The surface this binder covers is built from helices and neighboring strands, a largely hydrophobic patch bordered by arginines and glutamates. It belongs to an HTH araC/xylS-type domain-containing protein from Pseudomonadota.

Target sequence: MIRFINCFRRRADVSPEEFRRHWSDPQFAALVERIVKATGAKRSTRNLSLQLPDINERLMQERGQEEPFDAVLEYWWDNARDLMAALGSPEGEKLLAEMRRLQESFVDFPRSRAFFTEAN

Starting minibinder, 91 residues: SDEEHIAMMRILVLVRRAEYDPEAIREARRIMRRYFGESPEAPTVEELKRAAFALARKFNRKYGGSYGFEDLRRRGRAMSNLLGLRRLPRR

Structure prediction before any mutation:
């Protein structure tokens, strides 16, 4: 099983509260569920980061790390072959384009991260 | 393998971007070499497209696929959106 992991950072002109409103909007959740159905994903998760500004500031200083991500979205597929097949469907393509468009209003893509993992 | 499927999809994304980003040609060739053992001389977009389609035919034979040109283009667009890549300029 593989996972697609998408770690988001909010845009500089989007407040944490505004980001959370976008993330919690029923339209966003509904679009994720339609993508799951159209692509045959076995699971999806959507998790907001806890709001810990004082702890996070200390971690940035102590570890030398960047600011934590604001949220994480995951999709799970049985394998990459199934994903490749799913990406060829017109409905899957349409929904992923809609999701990208929705994210553009509150996600800073260059400061976000996207990658695939094994499901170990 | 899952890695080869992800690499193939990444190559399709980079072929789409190659007309706008010279780094996409270099990266696509690197991925072809790393994951498929291919070392095409493909300094131009058209040569890269030909090399990528030749690789896709080998990939189809190995994994039993029958992806045509439009199927590959659709997958490139979908993968670009999944990854959140910068939009390509209007023509």
């Amino acid at each position: 099983m593989i996972r697609f992991i998408n770690c988001f950072r909010r845009r500089a002109d989007v407040s944490p509260e505004e980001f959370r409103r976008h993330w919690s909007d029923p339209q966003f959740a509904a679009l994720v569920e339609r993508i799951v159905k159209a692509t045959g994903a076995k699971r999806s998760t959507r998790n907001l980061s806890l709001q810990l500004p004082d702890i996070n500031e200390r971690l940035m200083q102590e570890r030398g790390q960047e600011e934590p991500f604001d949220a994480v979205l995951e999709y799970w597929w049985d394998n990459a072959r199934d994903l490749m097949a799913a990406l060829g469907s017109p409905e899957g393509e349409k929904l992923l384009a809609e999701m990208r468009r929705l994210q553009e209003s509150f996600v800073d893509f260059p400061r976000s991260r996207a990658f695939f993992t094994e499901a170990n | 393998s899952d890695e080869e499927h992800i690499a193939m999809m990444r190559i399709l994304v980079l072929v789409r971007r190659a007309e706008y980003d010279p780094e996409a040609i270099r990266e696509a060739r690197r991925i072809m070499r790393r994951y498929f053992g291919e070392s095409p001389e493909a300094p131009t977009v058209e040569e890269l497209k030909r090399a990528a389609f030749a690789l896709a035919r080998k990939f189809n034979r190995k994994y039993g696929g029958s992806y045509g040109f439009e199927d590959l283009r659709r997958r490139g667009r979908a993968m670009s959106n999944l990854l959140g890549l910068r939009r390509l300029p209007r023509r």

Every structure and outcome here comes from computed predictions, not measurements. Each mutant is made from the best design so far and compared with it. Substitutions are always in the binder, and target residues are identified as such.

Problem: In helix 1, H5 rests against target A80 and R81, and M9 against target L83 and M84. Would you expect H5F with M9V to be a gain or a loss for binding?

Solution: A large predicted loss. F5 touches target A80 and L83 but not R81, while V9 has no stable contact. Valine may be too short to replace methionine, though either substitution could be responsible.

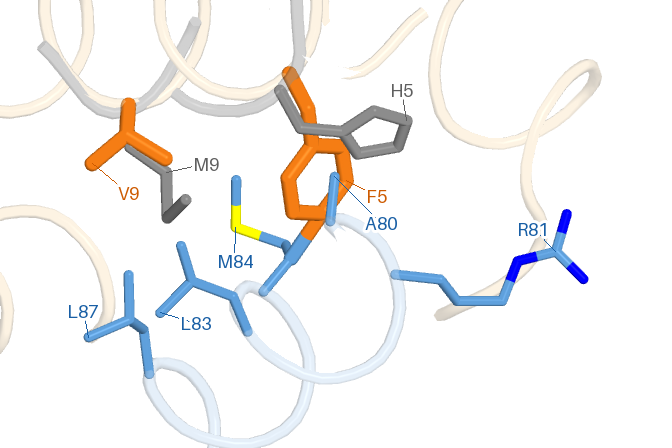
H5F and M9V near target A80, R81, L83 and M84, with old side chains gray, new ones orange and target residues blue. Here and below, any dashes link polar atoms that lie close in one sampled model; some don't hold up in repeat predictions, and the text doesn't count them.

Problem: A78, in helix 4, sits against target L87 and E93. Gain, loss or no change from A78W?

Solution: A large predicted loss. The mutant cannot be placed reliably on the target. A site that fits alanine's methyl group probably lacks room for tryptophan's two rings.

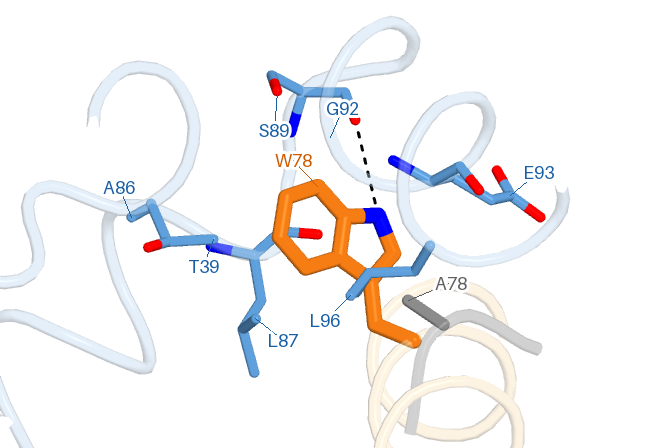
A78W with target L87, E93 and L96.

Problem: Loop residue R86 only grazes target R100. Will the target be bound less tightly after R86W?

Solution: Yes, far less tightly, according to the prediction. No dependable binding arrangement emerges, and the faint original contact does not explain so large an effect.

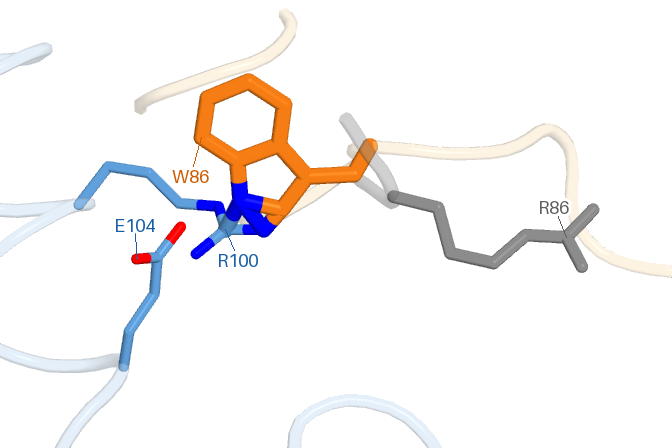
R86W with target R100 and E104.

Problem: H5 touches target A80 and R81, while N81 in helix 4 meets target L96, A97 and R100. True or false: H5D with N81I would favor binding.

Solution: False; the pair is predicted to disfavor binding strongly, and the complex is too uncertain to assign contacts. Losing histidine's ring or asparagine's polar amide might matter, but the effects cannot be separated.

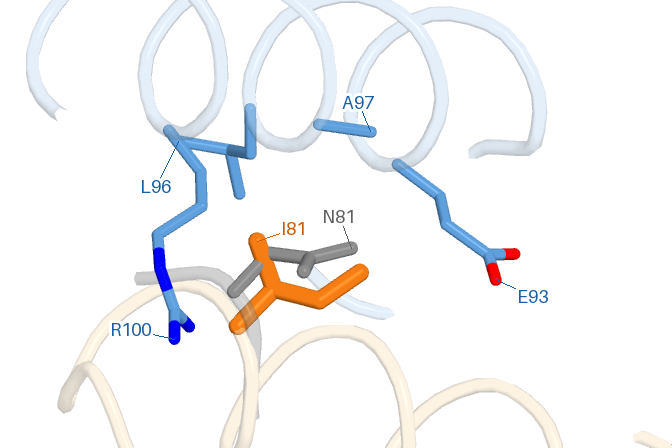
N81I with target L96, A97 and R100.

Problem: H5R alone replaces the histidine beside target A80 and R81. Claim: this mutant and the best design so far bind about equally. True or false?

Solution: False; the mutant is predicted to bind far worse. R5 keeps both contacts and adds target M84, but brings a positive charge close to target R81. Repulsion is a plausible cause, and binder Y63 also loses its hydrogen bond to that arginine.

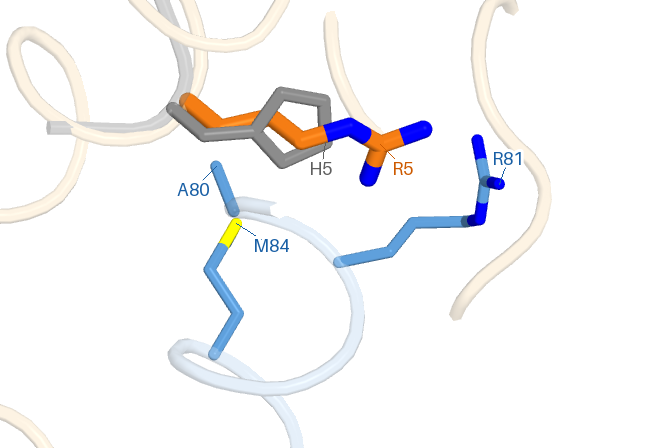
H5R with target A80, R81 and M84.

Problem: M9 contacts target L83 and M84. R74, in helix 4, lies along target G88, S89 and P90 and forms a salt bridge with target E93. Does M9F with R74N improve binding?

Solution: No, it is a large predicted regression. F9 touches target M84 and L87, while N74 hardly reaches target E93. The lost salt bridge and packing are likely contributors, although the phenylalanine may also carry a cost.

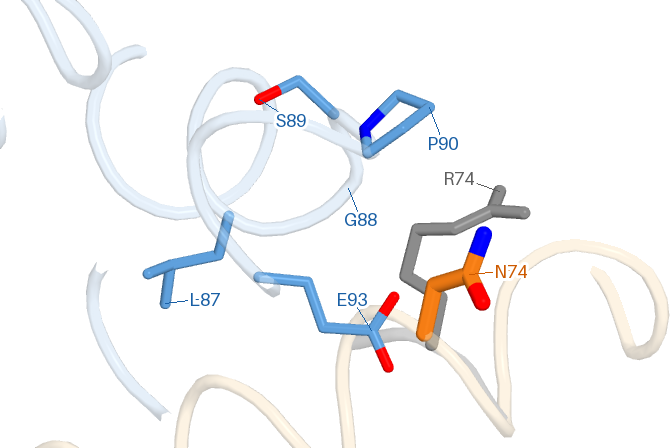
R74N with target G88, S89, P90 and E93.

Problem: Y63, in helix 3, hydrogen-bonds through its backbone to target R81. In your view, is Y63W a gain or a loss?

Solution: Seemingly neither; predicted binding is about the same, and the starting design stays. W63 keeps the bond, as might be expected of an interaction made by the main chain.

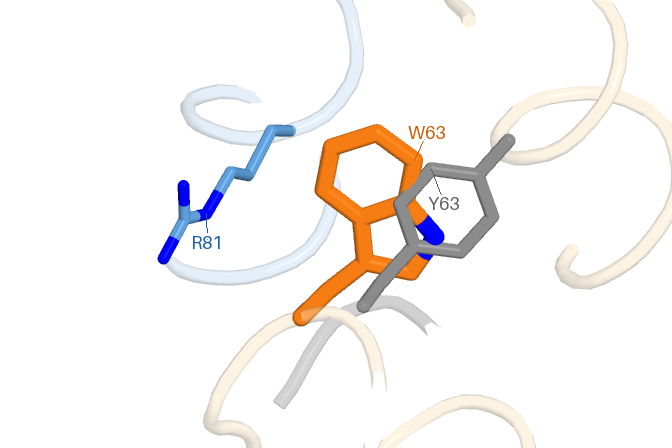
Y63W with target R81.

Problem: I6, in helix 1, nestles against target A80 and F116, and loop residue R86 brushes target R100. Gain, loss or no change from I6L with R86P?

Solution: A predicted gain, and both substitutions are carried forward. L6 and P86 have the same partners as before. Leucine may fit its hydrophobic site better, or proline may steady the loop, but neither can be credited alone.

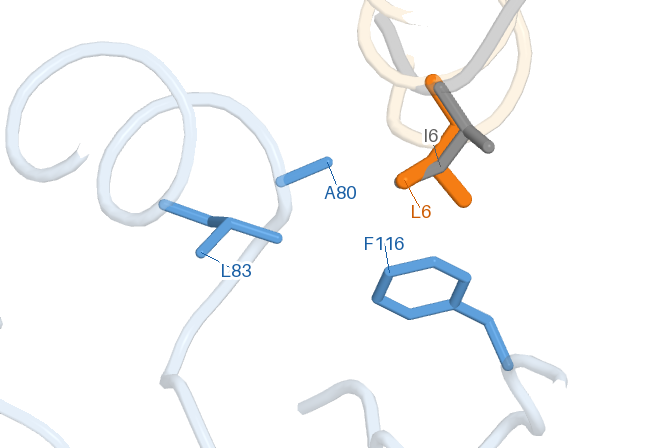
I6L with target A80, L83 and F116.

Problem: Loop residue R87 forms a salt bridge with target E104 and leans on the like-charged target R100. Will the target be bound less tightly after R87W?

Solution: Yes, predicted binding weakens. W87 finds no lasting contact, which suggests that the salt bridge and packing are worth more than any relief from repulsion.

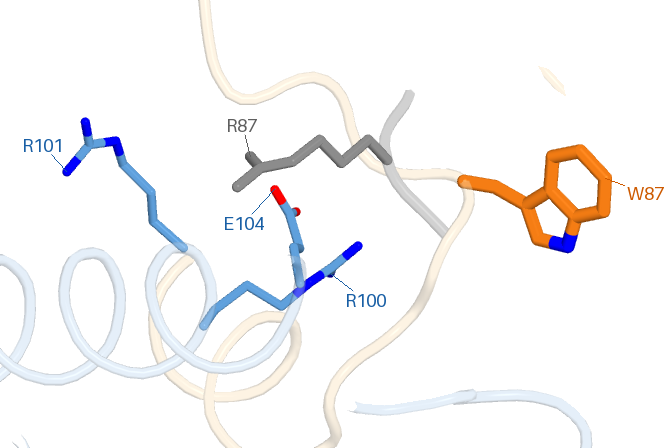
R87W with target R100, R101 and E104.

Problem: D2, early in helix 1, touches target I2, N79 and A80 and hydrogen-bonds to that alanine's backbone. True or false: D2K would favor binding.

Solution: False; it strongly disfavors modelled binding. K2 trades those contacts for a salt bridge with target E118, and binder L6 and F59 lose hydrophobic contacts. Aspartate seems suited to anchoring near the start of a target helix, where backbone amides often welcome a carboxylate.

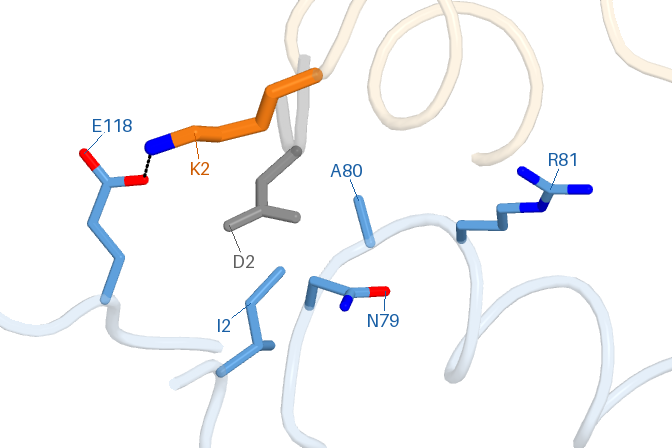
D2K with target I2, N79, A80 and E118.

Problem: L12, in helix 1, only skims target M84. Claim: the L12I mutant and the best design so far bind about equally. True or false?

Solution: True, about equally in the prediction, so leucine stays. I12 makes the same marginal contact, probably too light for side-chain branching to matter.

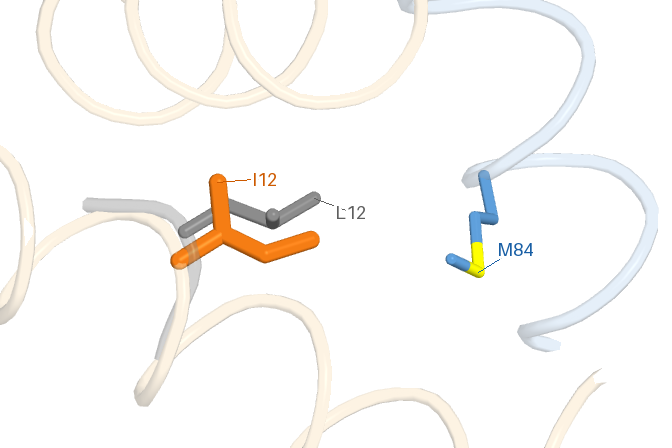
L12I with target M84.

Problem: L6 lies against target A80 and F116, and loop residue Y67 against target M84. Does L6D with Y67F represent an improvement?

Solution: No, a large computed regression. D6 scarcely reaches target A80, F67 has no consistent contact, and binder D2 loses its hydrogen bond. A charge in a hydrophobic site plausibly unsettles helix 1, though removing the tyrosine hydroxyl may contribute.

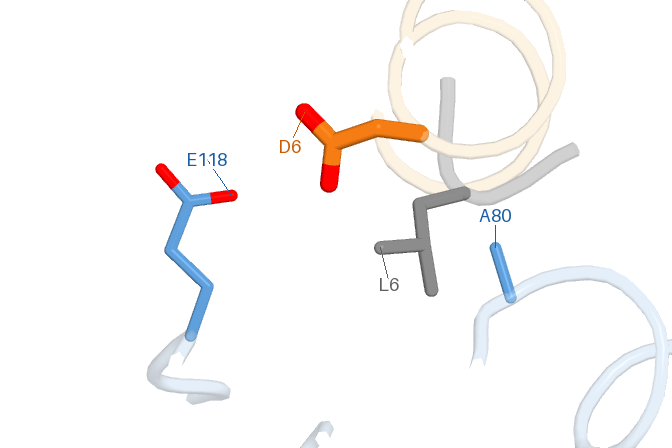
L6D with target A80 and E118, the old binder superimposed on the new pose.

Problem: P43 lies in a loop with no regular target contact. Would you call P43T a gain or a loss?

Solution: Seemingly a wash in predicted binding, and proline stays. T43 does not engage the target either, and the loop apparently tolerates the change.

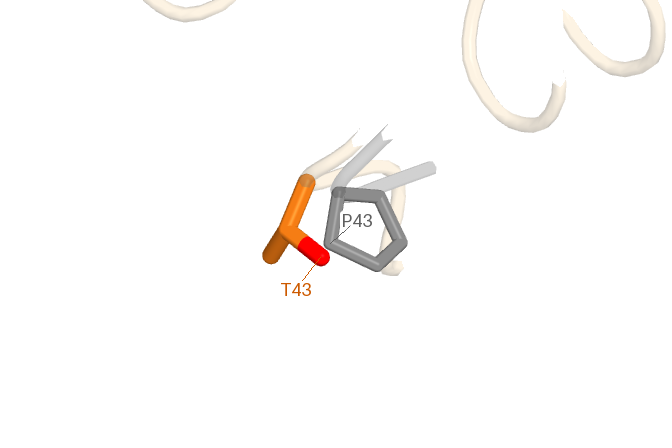
P43T, with no target residue near enough to show.

Problem: L12 grazes target M84, while L82 in helix 4 fits against target F4, Y75 and L96. Gain, loss or no change from L12M with L82Y?

Solution: A large predicted loss. M12 makes no stable contact. Y82 keeps all three partners, but binder M9, R74 and M79 each lose a contact. The larger, more polar tyrosine may disturb the fit, although M12 cannot be ruled out.

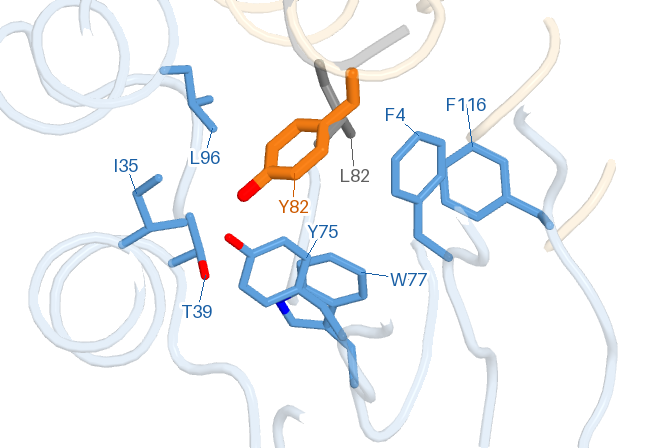
L82Y with target F4, Y75, L96 and F116.

Problem: In the best design so far, Y63 touches target R81 only lightly. Will the target be bound less tightly after Y63E?

Solution: Yes, far less tightly by prediction. E63 forms no salt bridge with target R81 and still only brushes it, while binder D2 and L6 lose target I2 and F116, respectively. Since tryptophan is tolerated here, an aromatic ring may help support the binder's shape.

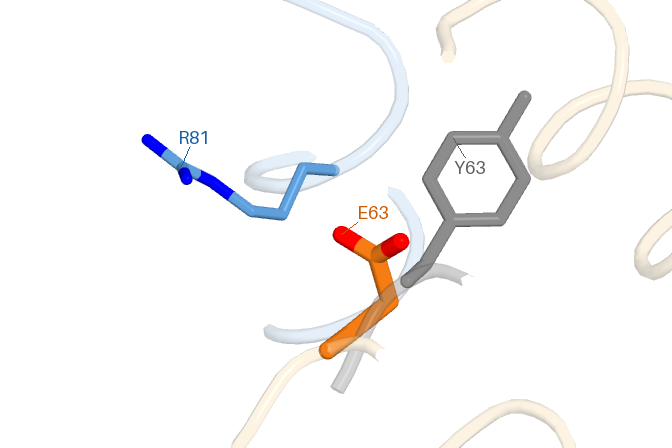
Y63E with target R81.

Problem: Loop residue G65 has no persistent contact with the target. True or false: relative to the best design so far, G65T would favor binding.

Solution: True, as modelled, and G65T is carried forward. T65 also stays off the target. Elsewhere, binder H5 gains target M84 while binder R77 and R87 lose some packing, so the contacts offer no clear explanation. Threonine may restrain a flexible loop.

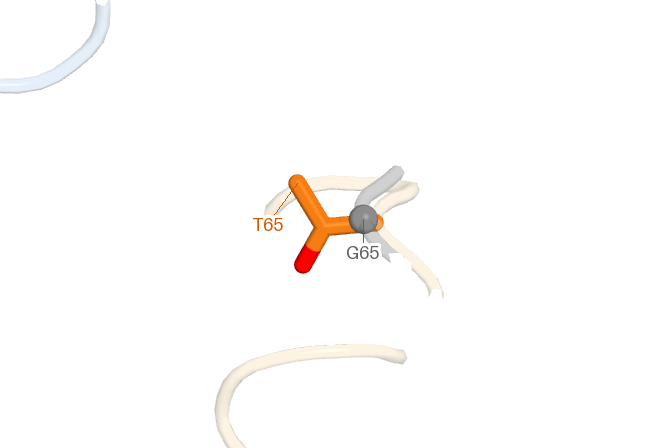
G65T, with no target residue close enough to draw.

Problem: L12 still just reaches target M84. Claim: the L12V mutant and the best design so far bind about equally. True or false?

Solution: True; computed binding is about equal, and the substitution is not kept. The shorter V12 has no steady partner on the target, so the original touch probably contributes little.

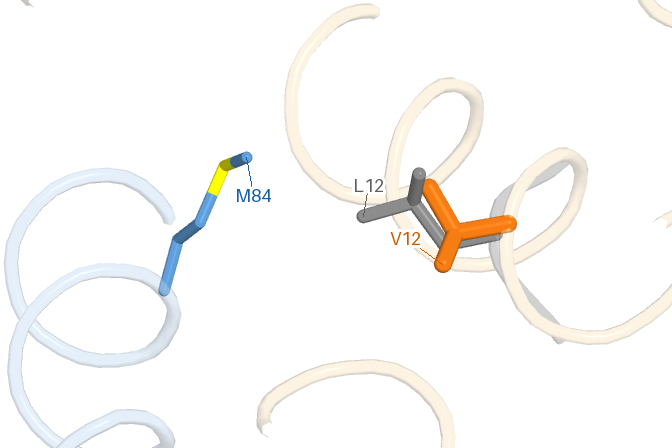
L12V with target M84.

Problem: R75, in helix 4, lies across target M84, A85, L87 and G88, hydrogen-bonding to the backbone of the first two. Does R75I improve binding?

Solution: Yes, a predicted improvement, and it is carried forward. I75 gives up those bonds but still meets target M84, L87 and G88. Binder Y67 now touches target A85 and bonds to its backbone, and binder M8 reaches target M84. A compact hydrophobic side chain seems to suit this patch and let its neighbors close in.

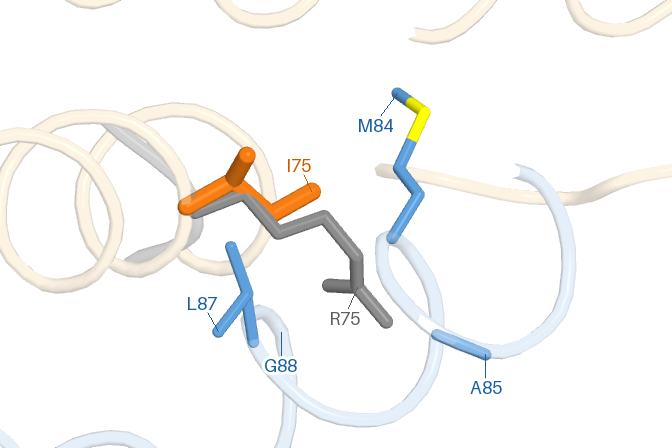
R75I with target M84, A85, L87 and G88.

Problem: H5 now contacts target A80, R81 and M84. Would you judge H5Y a gain or a loss?

Solution: Seemingly neither; predicted binding holds level, and histidine stays. Y5 keeps these partners and adds a hydrogen bond to target R81. Its ring probably serves much as histidine's does, and the new bond may merely replace one with water.

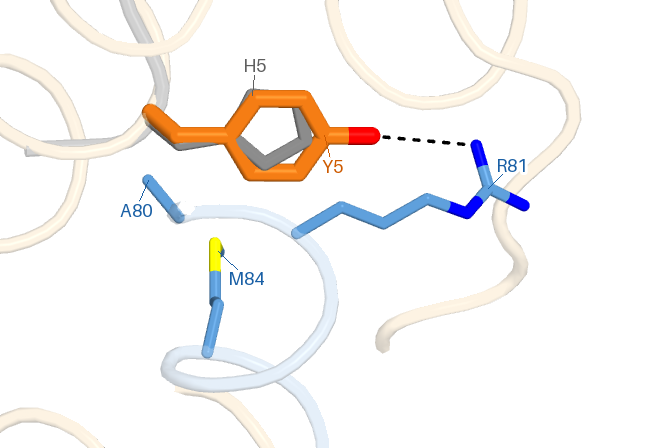
H5Y with target A80, R81 and M84.

The best design overall carries I6L, G65T, R75I and R86P, and is predicted to bind far better than the start, with a confidently modelled interface.

Final sequence: SDEEHLAMMRILVLVRRAEYDPEAIREARRIMRRYFGESPEAPTVEELKRAAFALARKFNRKYGTSYGFEDLRRIGRAMSNLLGLPRLPRR

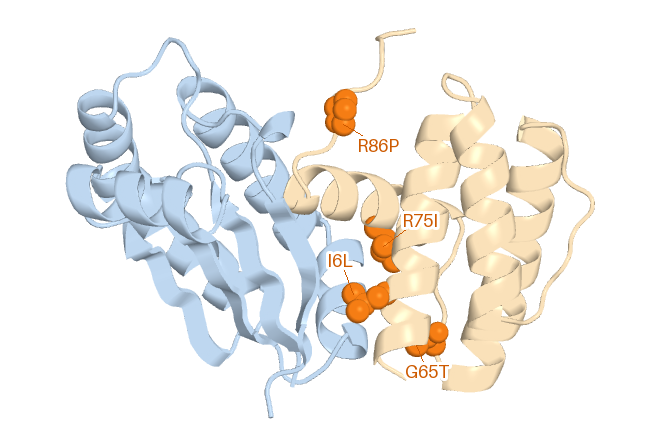
The final complex, with the target pale blue, the binder pale orange and side chains that differ from the start as orange spheres.

The predictions favor a hydrophobic center with closely fitted side chains. In helix 1, L6 and M9 cover target A80, L83, M84 and F116. In helix 4, I75, a small A78 and M79 surround target L87, while binder L82 and L83 meet target F4. Binder M8, F59 and Y67 help enclose target M84.

Around this center, they favor specific polar partners: aspartate at binder position 2 for the backbone of target A80, and arginines at positions 74, 77 and 87 for target E93 and E104, though only position 87 among these arginines is tested alone. Position 5 accepts histidine or tyrosine, position 63 accepts tyrosine or tryptophan, and loop position 65 does better with threonine than glycine.

The predictions argue against tryptophan at positions 78, 86 and 87, positive charge at 2 and 5, and glutamate at 63. Less certainly, because the evidence comes from paired substitutions, they also discourage a negative charge at 6, a shorter side chain at 9 or 74, and a bulkier one at 82.